Interviewer: A phenylalanine stands out from a helix of our target, YloU, a putative alkaline shock family protein from Abyssicoccus albus.

The target's sequence is: MVLLQQDNTELGHIKISMEVLEFIASHAAKEIKNIRLENNFASGNFEKLGKKYRGRGIRIEQHEDSVSVDAFVSVKKDINISKKASEIQSTIKSSMKHMTGIEVKEVNVHILYVQLKK

The starting minibinder, 80 residues long, is: LFYVLKIRRDGNDIYVEIEGVEDEEDLPEADPDLTPEDFAPDEDEDGEREFFVALDEDNAAASLRKIRRVFELVRAAARR

Co-folded model of the target and the binder:
């Protein structure tokens, strides 16, 4: 799937694959401490590129006039889960905006489990 | 397994994609020195034009910087 990007003042056509968006979001999230993306829960668009690609714990969906992100993570014990979830949301939104100009309407953080060891 | 950021121009459209590369010999030896002119429409040539930038799965910060730079160049080229 290719995401169309237009400038309001000109007809410049830049088409970004969903795999690029997943790469950006997942790598931005990888910089966040005390979490782990759970690749097995969001096989996403990378699966469609063949067996060489694995899911990255990120699912991106394009809606009529917006983009949404689902992040599937586990967290270390003894952290503030609510604060960490907000950090994940803001990090993904900021990275997508700064890198591609895309406004992410929502980031849904799915805390799958708490890691038992540090 | 290796990844490259593929930038492809086809007419007035610029496509930014990711491809997997299994063999290291198929990677570019070095990233190209790109300018906005490299992505600008070429009225003298009707064929596709492709560029490849190597991404490092183990260095997220470096890879994100390369992607950001590519989008800066592509946007500059699209505005002419």
């Amino acid at each position: 799937m290719v995401l169309l990007q237009q400038d309001n003042t000109e007809l410049g056509h830049i088409k970004i694959s969903m795999e690029v968006l997943e790469f950006i979001a997942s790598h931005a999230a990888k910089e966040i401490k005390n979490i782990r993306l759970e690749n097995n829960f969001a096989s996403g668009n990378f699966e469609k590129l063949g067996k060489k690609y694995r899911g990255r714990g990120i699912r991106i969906e394009q809606h009529e006039d917006s983009v949404s992100v689902d992040a599937f993570v586990s967290v270390k014990k003894d952290i503030n889960i609510s604060k960490k979830a907000s950090e994940i949301q803001s990090t993904i939104k900021s990275s997508m905006k700064h890198m591609t100009g895309i406004e992410v309407k929502e980031v849904n953080v799915h805390i799958l489990y708490v890691q038992l060891k540090k | 397994l290796f990844y490259v950021l593929k930038i492809r121009r086809d007419g007035n459209d610029i496509y930014v994609e990711i491809e997997g590369v299994e063999d290291e010999e198929d990677l570019p030896e070095a990233d190209p020195d790109l300018t906005p002119e490299d992505f600008a429409p070429d009225e003298d040539e009707d064929g596709e034009r492709e560029f490849f930038v190597a991404l490092d799965e183990d260095n997220a910060a470096a890879s994100l910087r390369k992607i950001r730079r590519v989008f800066e160049l592509v946007r500059a080229a699209a505005r002419r």

What surrounds that phenylalanine?

Designer: Target Phe23 lies in a largely hydrophobic patch with Val20, Ile24 and Met99. The binder lays its helix there and pairs its second strand with target residues 13 to 17. Every structure and outcome we discuss is computed, not measured.

Interviewer: The first round makes L1D and E17I. Does that mature affinity?

Designer: No, predicted affinity stays flat. At the binder's tip, Asp1 loses leucine's contact with target Lys52. On the second strand, Ile17 rests against target Ser17 as glutamate does. The starting sequence remains the working design.

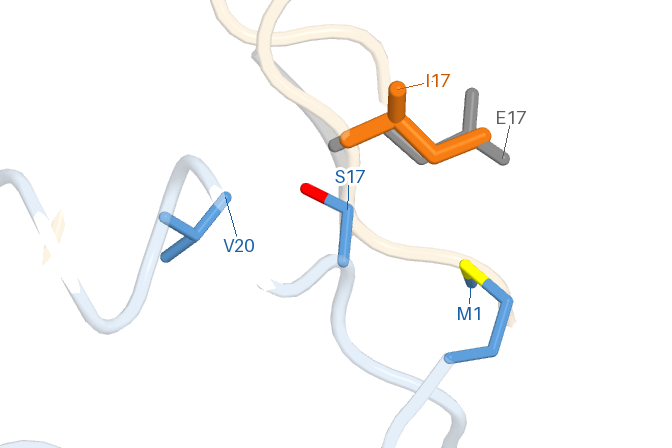
E17I near target Met1, Ser17 and Val20, with the old side chain gray, the new one orange and target residues blue. Throughout, dashed lines are the polar contacts of just the one model drawn; a bond that most other predictions lack is treated as absent in the text.

Interviewer: Can V74F with R79Y out-bind the working design?

Designer: No, they tie in the predictions. On the binder's helix, Phe74 keeps valine's contact with target Ile14, and Tyr79 reaches target Asn8. Binder Phe71 loses target Val20, however, so the bigger rings may merely trade contacts. Neither stays.

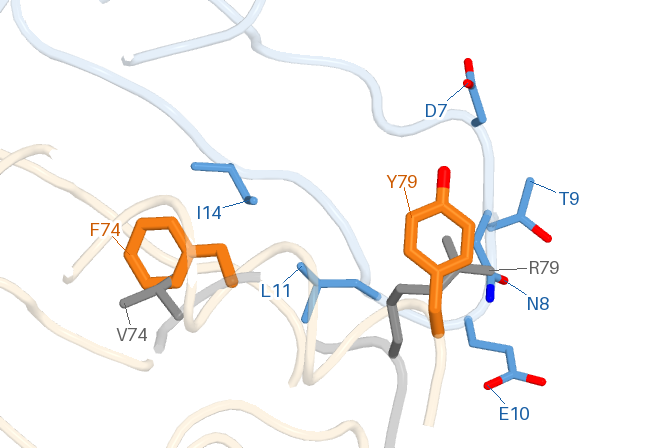
V74F and R79Y near target Asn8, Glu10 and Ile14.

Interviewer: Assume Y3V and E22D go in. Is binding predicted to drop?

Designer: No, it is predicted to stay level, and we keep neither. On the first strand, Val3 gives up tyrosine's contacts with target Tyr53 and Arg56. In a loop, the shorter Asp22 loses the salt bridge to target Lys52. These contacts seem dispensable.

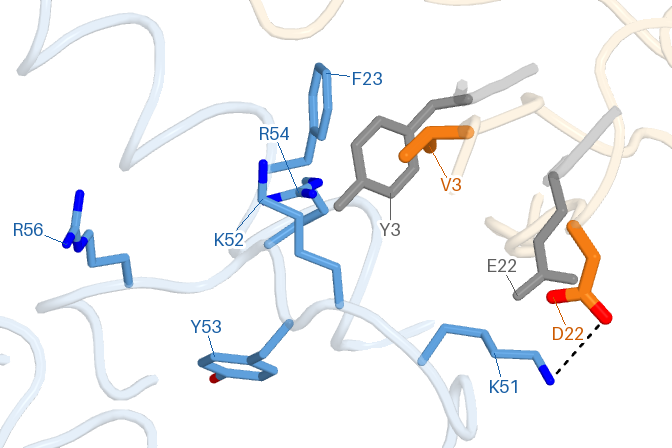
Y3V and E22D near target Phe23, Lys52, Tyr53 and Arg56.

Interviewer: My colleague thinks Y3L with E57S binds more poorly. Is that true?

Designer: No, modelled binding is comparable. Leu3 lies against target Phe23 and Tyr53. In the loop before the binder's helix, Ser57 swaps salt bridges to target Lys30 and Arg56 for backbone hydrogen bonds with His27 and Lys30. Both changes are set aside.

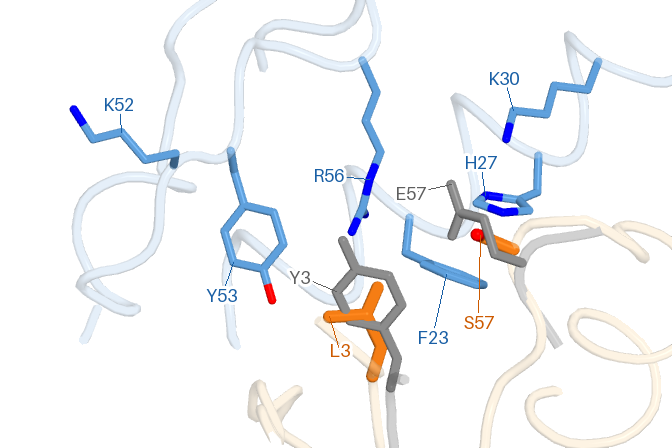
Y3L and E57S near target Phe23, His27, Lys30, Tyr53 and Arg56.

Interviewer: Would E19D with I67M count as affinity-maturing?

Designer: No, computed affinity holds steady, so neither is adopted. Asp19, on the second strand, retains the backbone hydrogen bond to target Tyr53. On the helix, flexible Met67 still covers target Phe23 and Ile24, exchanging Met99 for Val20.

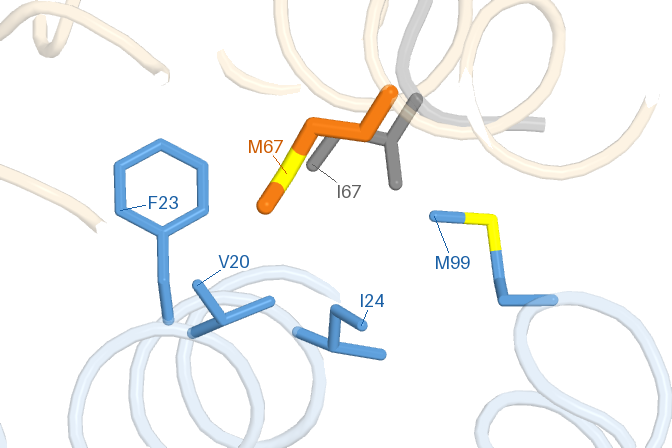
I67M among target Val20, Phe23, Ile24 and Met99.

Interviewer: Can Y3A with E17N beat the working design?

Designer: No, a tie is predicted, and we keep neither. Ala3 sheds tyrosine's contacts and only grazes target Phe23, while Asn17 adds a hydrogen bond to target Ser17. Binder position 3 appears to tolerate very different sizes.

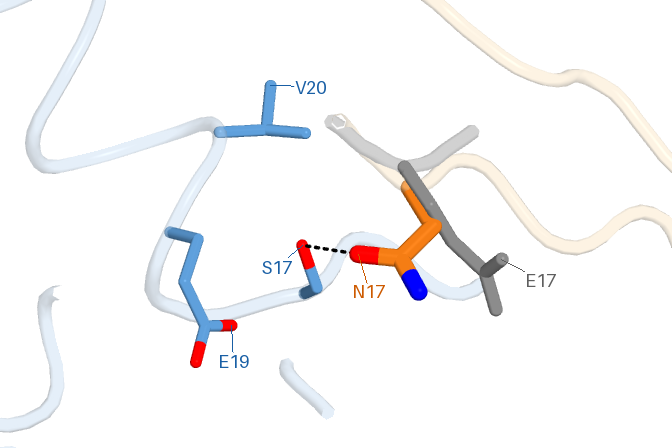
E17N near target Ser17, Glu19 and Val20.

Interviewer: Suppose we introduce E17R and A60L. Does binding fall?

Designer: Yes, it is predicted to fall, and both are discarded. Arg17 still touches target Ser17. Early in the helix, Leu60 adds target Glu31 to alanine's contact with His27, but binder Leu64 loses target Ile24 and binder Arg68 loses target Met99. Leucine's bulk may displace the helix, though arginine could share the blame.

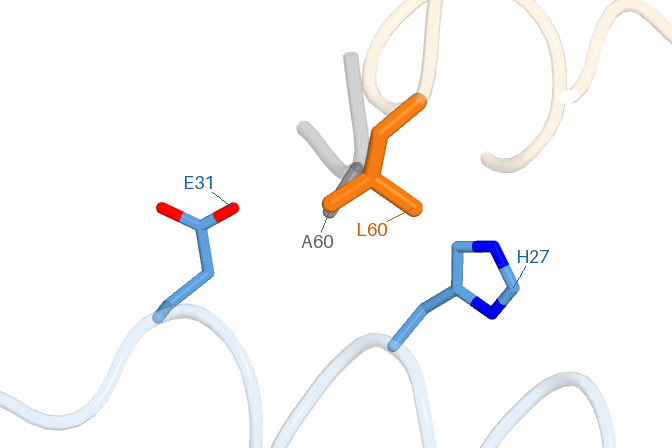
A60L beside target His27 and Glu31.

Interviewer: Is my colleague right that G20M with R79H weakens binding?

Designer: No, predicted binding is similar. On the second strand, Met20 loses glycine's backbone hydrogen bond to target Tyr53. His79 brushes target Asn8, much as arginine brushes Glu10. Neither position seems to contribute much, and the working design stands.

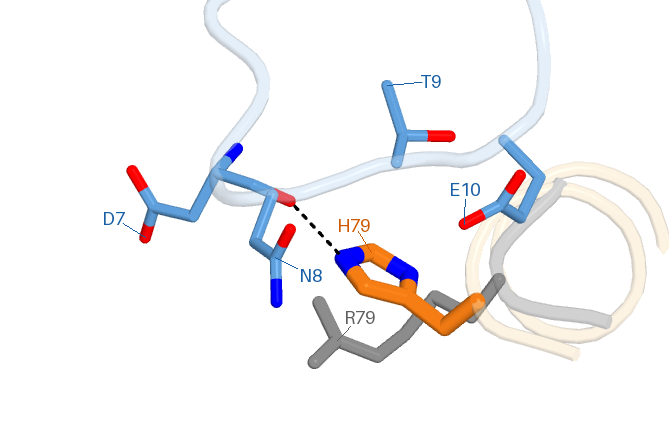
R79H near target Asp7, Asn8, Thr9 and Glu10.

Interviewer: Do N12G and A60S mature affinity?

Designer: Yes, they are predicted to, and both enter the working design. Ser60 keeps alanine's contact with target His27, adds a hydrogen bond to it and touches Glu31. A small hydroxyl plausibly suits this polar spot. Gly12, in the turn between strands, only skims the target, as asparagine does, but may ease the turn. We cannot divide the credit.

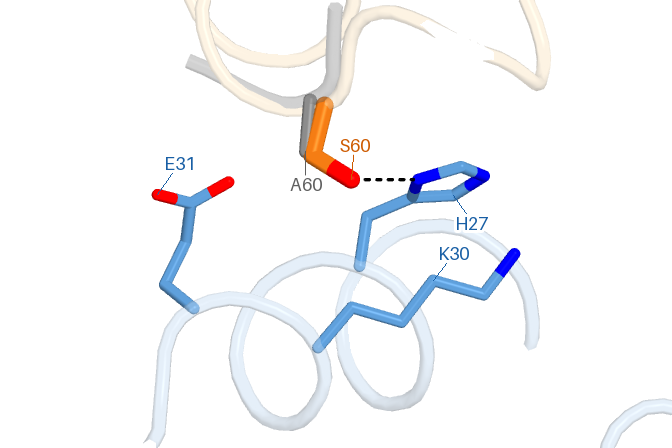
A60S near target His27, Lys30 and Glu31.

Interviewer: Can L64K with F71Y out-bind this new working design?

Designer: No, it falls far short in the predictions, and both are rejected. Lys64 forms a salt bridge with target Glu31 but abandons leucine's contacts with Ile24 and His27. Further along the helix, Tyr71 hydrogen-bonds to the backbone of target Thr100 but leaves Ile16 and Val20. The new polar bonds probably cannot repay the lost hydrophobic packing.

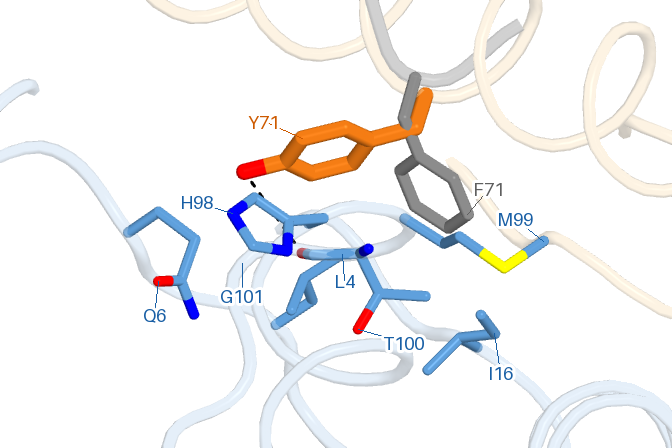
F71Y near target Leu4, Ile16, Met99 and Thr100.

Interviewer: Assume L5S and R80D. Is a drop expected?

Designer: Yes, a large one is predicted, so neither stays. The contacts explain little: Leu5, on the first strand, only grazes target Val20, Ser5 makes no lasting contact, and neither does either residue at the binder's last position. Leucine may support the binder's own core.

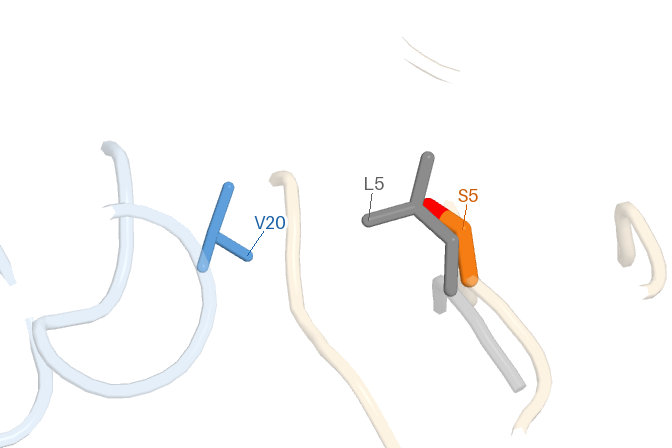
L5S near target Val20.

Interviewer: My colleague expects A78V with R80Q to bind more poorly. Does it?

Designer: No, it is predicted to bind more strongly, and both join the working design. Near the helix's end, Val78 touches target Leu11 and Ile14, where alanine touches Thr9 and Leu11. Gln80 just brushes target Leu11, and binder Arg9 gains a hydrogen bond to that residue's backbone. Valine's extra hydrophobic surface is a plausible cause, though it is never tested alone.

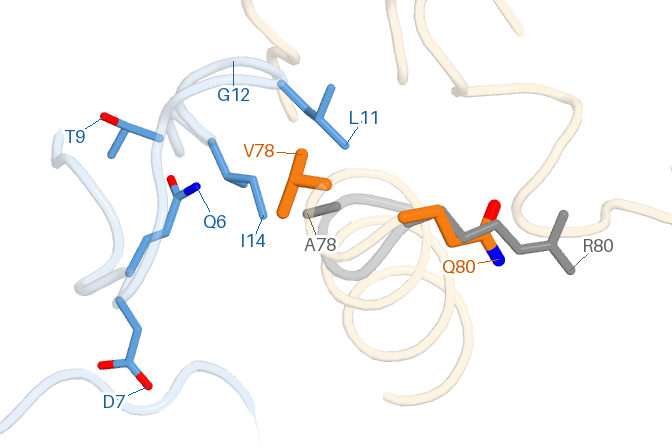
A78V and R80Q near target Thr9, Leu11 and Ile14.

Interviewer: Are R9A and D13F affinity-maturing?

Designer: No, they erode predicted affinity and are dropped. Ala9, on the first strand, loses that hydrogen bond to target Leu11. On the second, Phe13 still touches target His13 and Lys15, but lacks aspartate's hydrogen bonds to the former and salt bridge to the latter. This edge seems to favor polar partners.

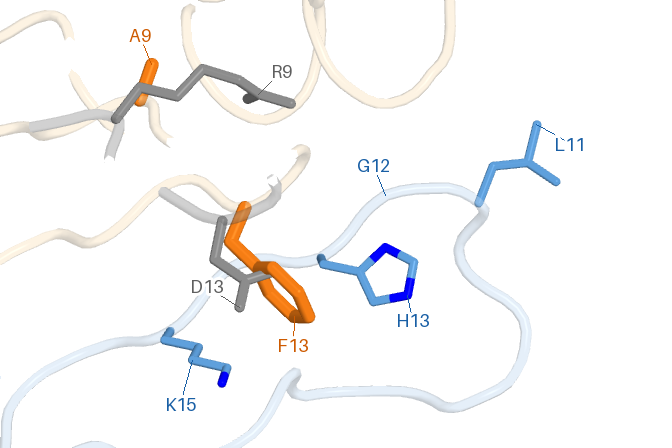
R9A and D13F near target Leu11, His13 and Lys15.

Interviewer: Can V16L with E29P outdo the working design?

Designer: No, the models put them level, so we keep neither. Leu16 preserves the strand's backbone hydrogen bonds to target Lys15 and Ser17. It adds contact with target Ile16, while binder Phe71 loses target Val20. Binder loop position 29 has no stable target contact either way.

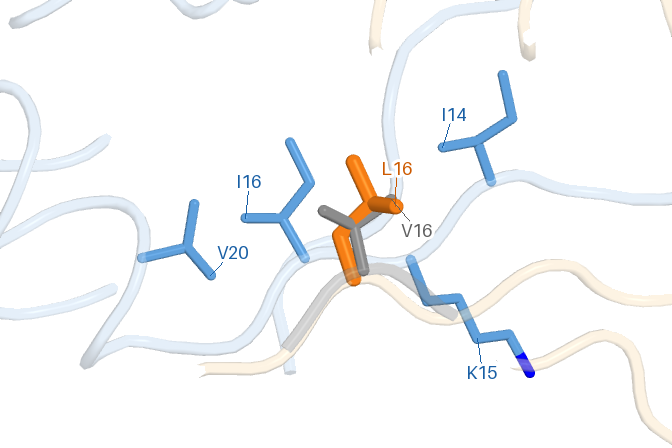
V16L near target Lys15, Ile16 and Val20.

Interviewer: With L55K and F71L, is binding predicted to drop?

Designer: Yes, sharply, and both are discarded. In the loop before the helix, Lys55 loses leucine's contact with target Phe23. Phe71 spans target Leu4, Ile16, Val20 and Thr100, whereas Leu71 only skims Met99 and Thr100. Either loss of hydrophobic cover could be responsible.

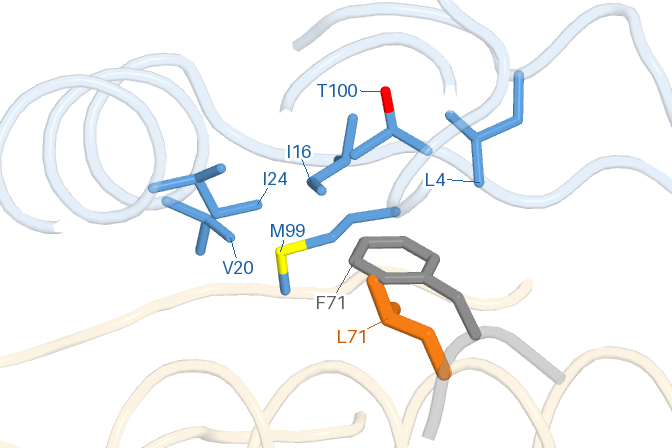
F71L near target Leu4, Ile16, Val20, Met99 and Thr100.

Interviewer: Is it true, as my colleague thinks, that D13N with F71E binds more poorly?

Designer: Yes, far more poorly by prediction, so neither stays. Neutral Asn13 loses the hydrogen bonds to target His13 and the salt bridge to Lys15. Glu71 brings a charge to a hydrophobic patch and hardly reaches target Ile16 and Met99. Every replacement for Phe71 comes with a steep predicted loss, suggesting that its large, nonpolar ring matters, though each has a companion change.

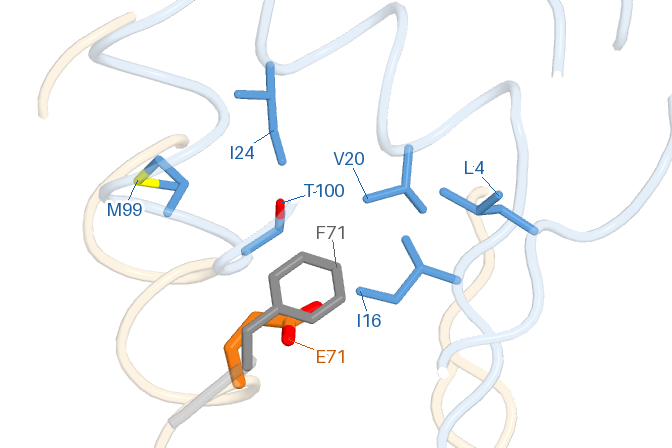
F71E near target Leu4, Ile16, Val20 and Met99.

Interviewer: Would P36A with E57D mature affinity?

Designer: No, predicted affinity is about the same, and neither is kept. Binder loop position 36 makes no steady contact before or after. Asp57 keeps the salt bridge to target Arg56 and trades the one to Lys30 for a hydrogen bond to His27, apparently an even exchange.

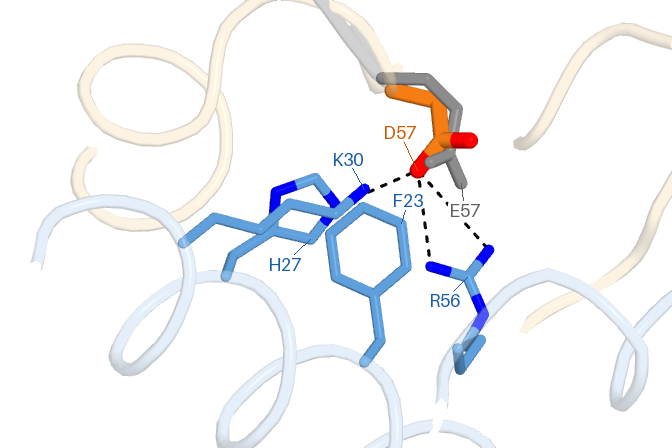
E57D near target His27, Lys30 and Arg56.

Interviewer: Can I18L with D56G out-bind the working design?

Designer: No, it is predicted to fall short, and both are rejected. On the second strand, Leu18 keeps target Glu19 and Phe23 but loses Val20, so isoleucine's branching may fit better. Gly56, like aspartate, only brushes the target near His27, but might loosen its loop.

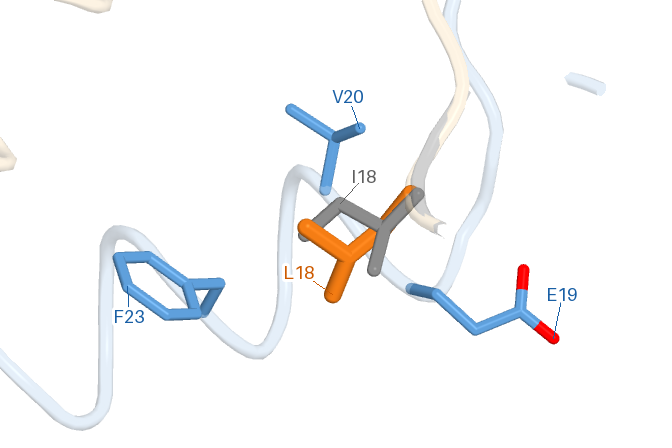
I18L beside target Glu19, Val20 and Phe23.

Interviewer: Which design comes out best overall?

Designer: The one carrying N12G, A60S, A78V and R80Q. It is predicted to bind far better than the start, with a confidently modelled interface.

Its sequence is: LFYVLKIRRDGGDIYVEIEGVEDEEDLPEADPDLTPEDFAPDEDEDGEREFFVALDEDNSAASLRKIRRVFELVRAAVRQ

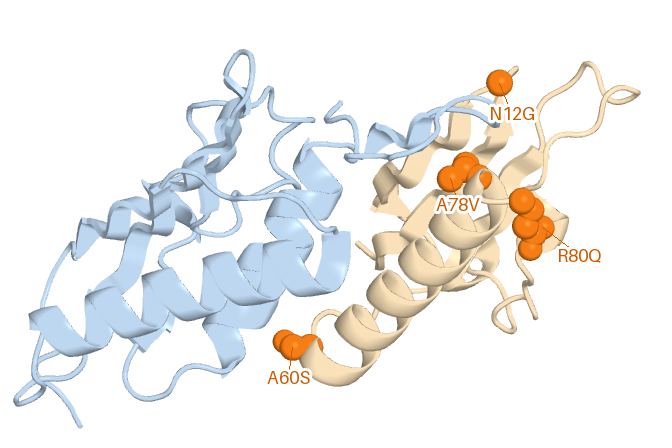
The final complex, with the target pale blue, the binder pale orange and side chains that differ from the start as orange spheres.

Interviewer: What does this target want from a binder?

Designer: The predictions favor a paired strand beside a hydrophobic helix face. Binder Ile14 and Val16 supply the backbone pairing. Binder Ile18, Leu55, Leu64 and Ile67 cover the patch around target Phe23 and Ile24, and phenylalanine at binder position 71 spans target Ile16, Val20 and Thr100.

At the edges, they favor small, polar Ser60 against target His27, hydrophobic Val78 against target Leu11 and Ile14, acidic Asp13 against target Lys15, and Arg9 reaching the backbone of target Leu11. Binder positions 3 and 57 are forgiving.

They argue against charges at binder positions 55, 64 and 71, any of the tested replacements for Phe71, bulk at 60 and serine at 5. Since the changes all come in pairs, each single-position preference remains an inference.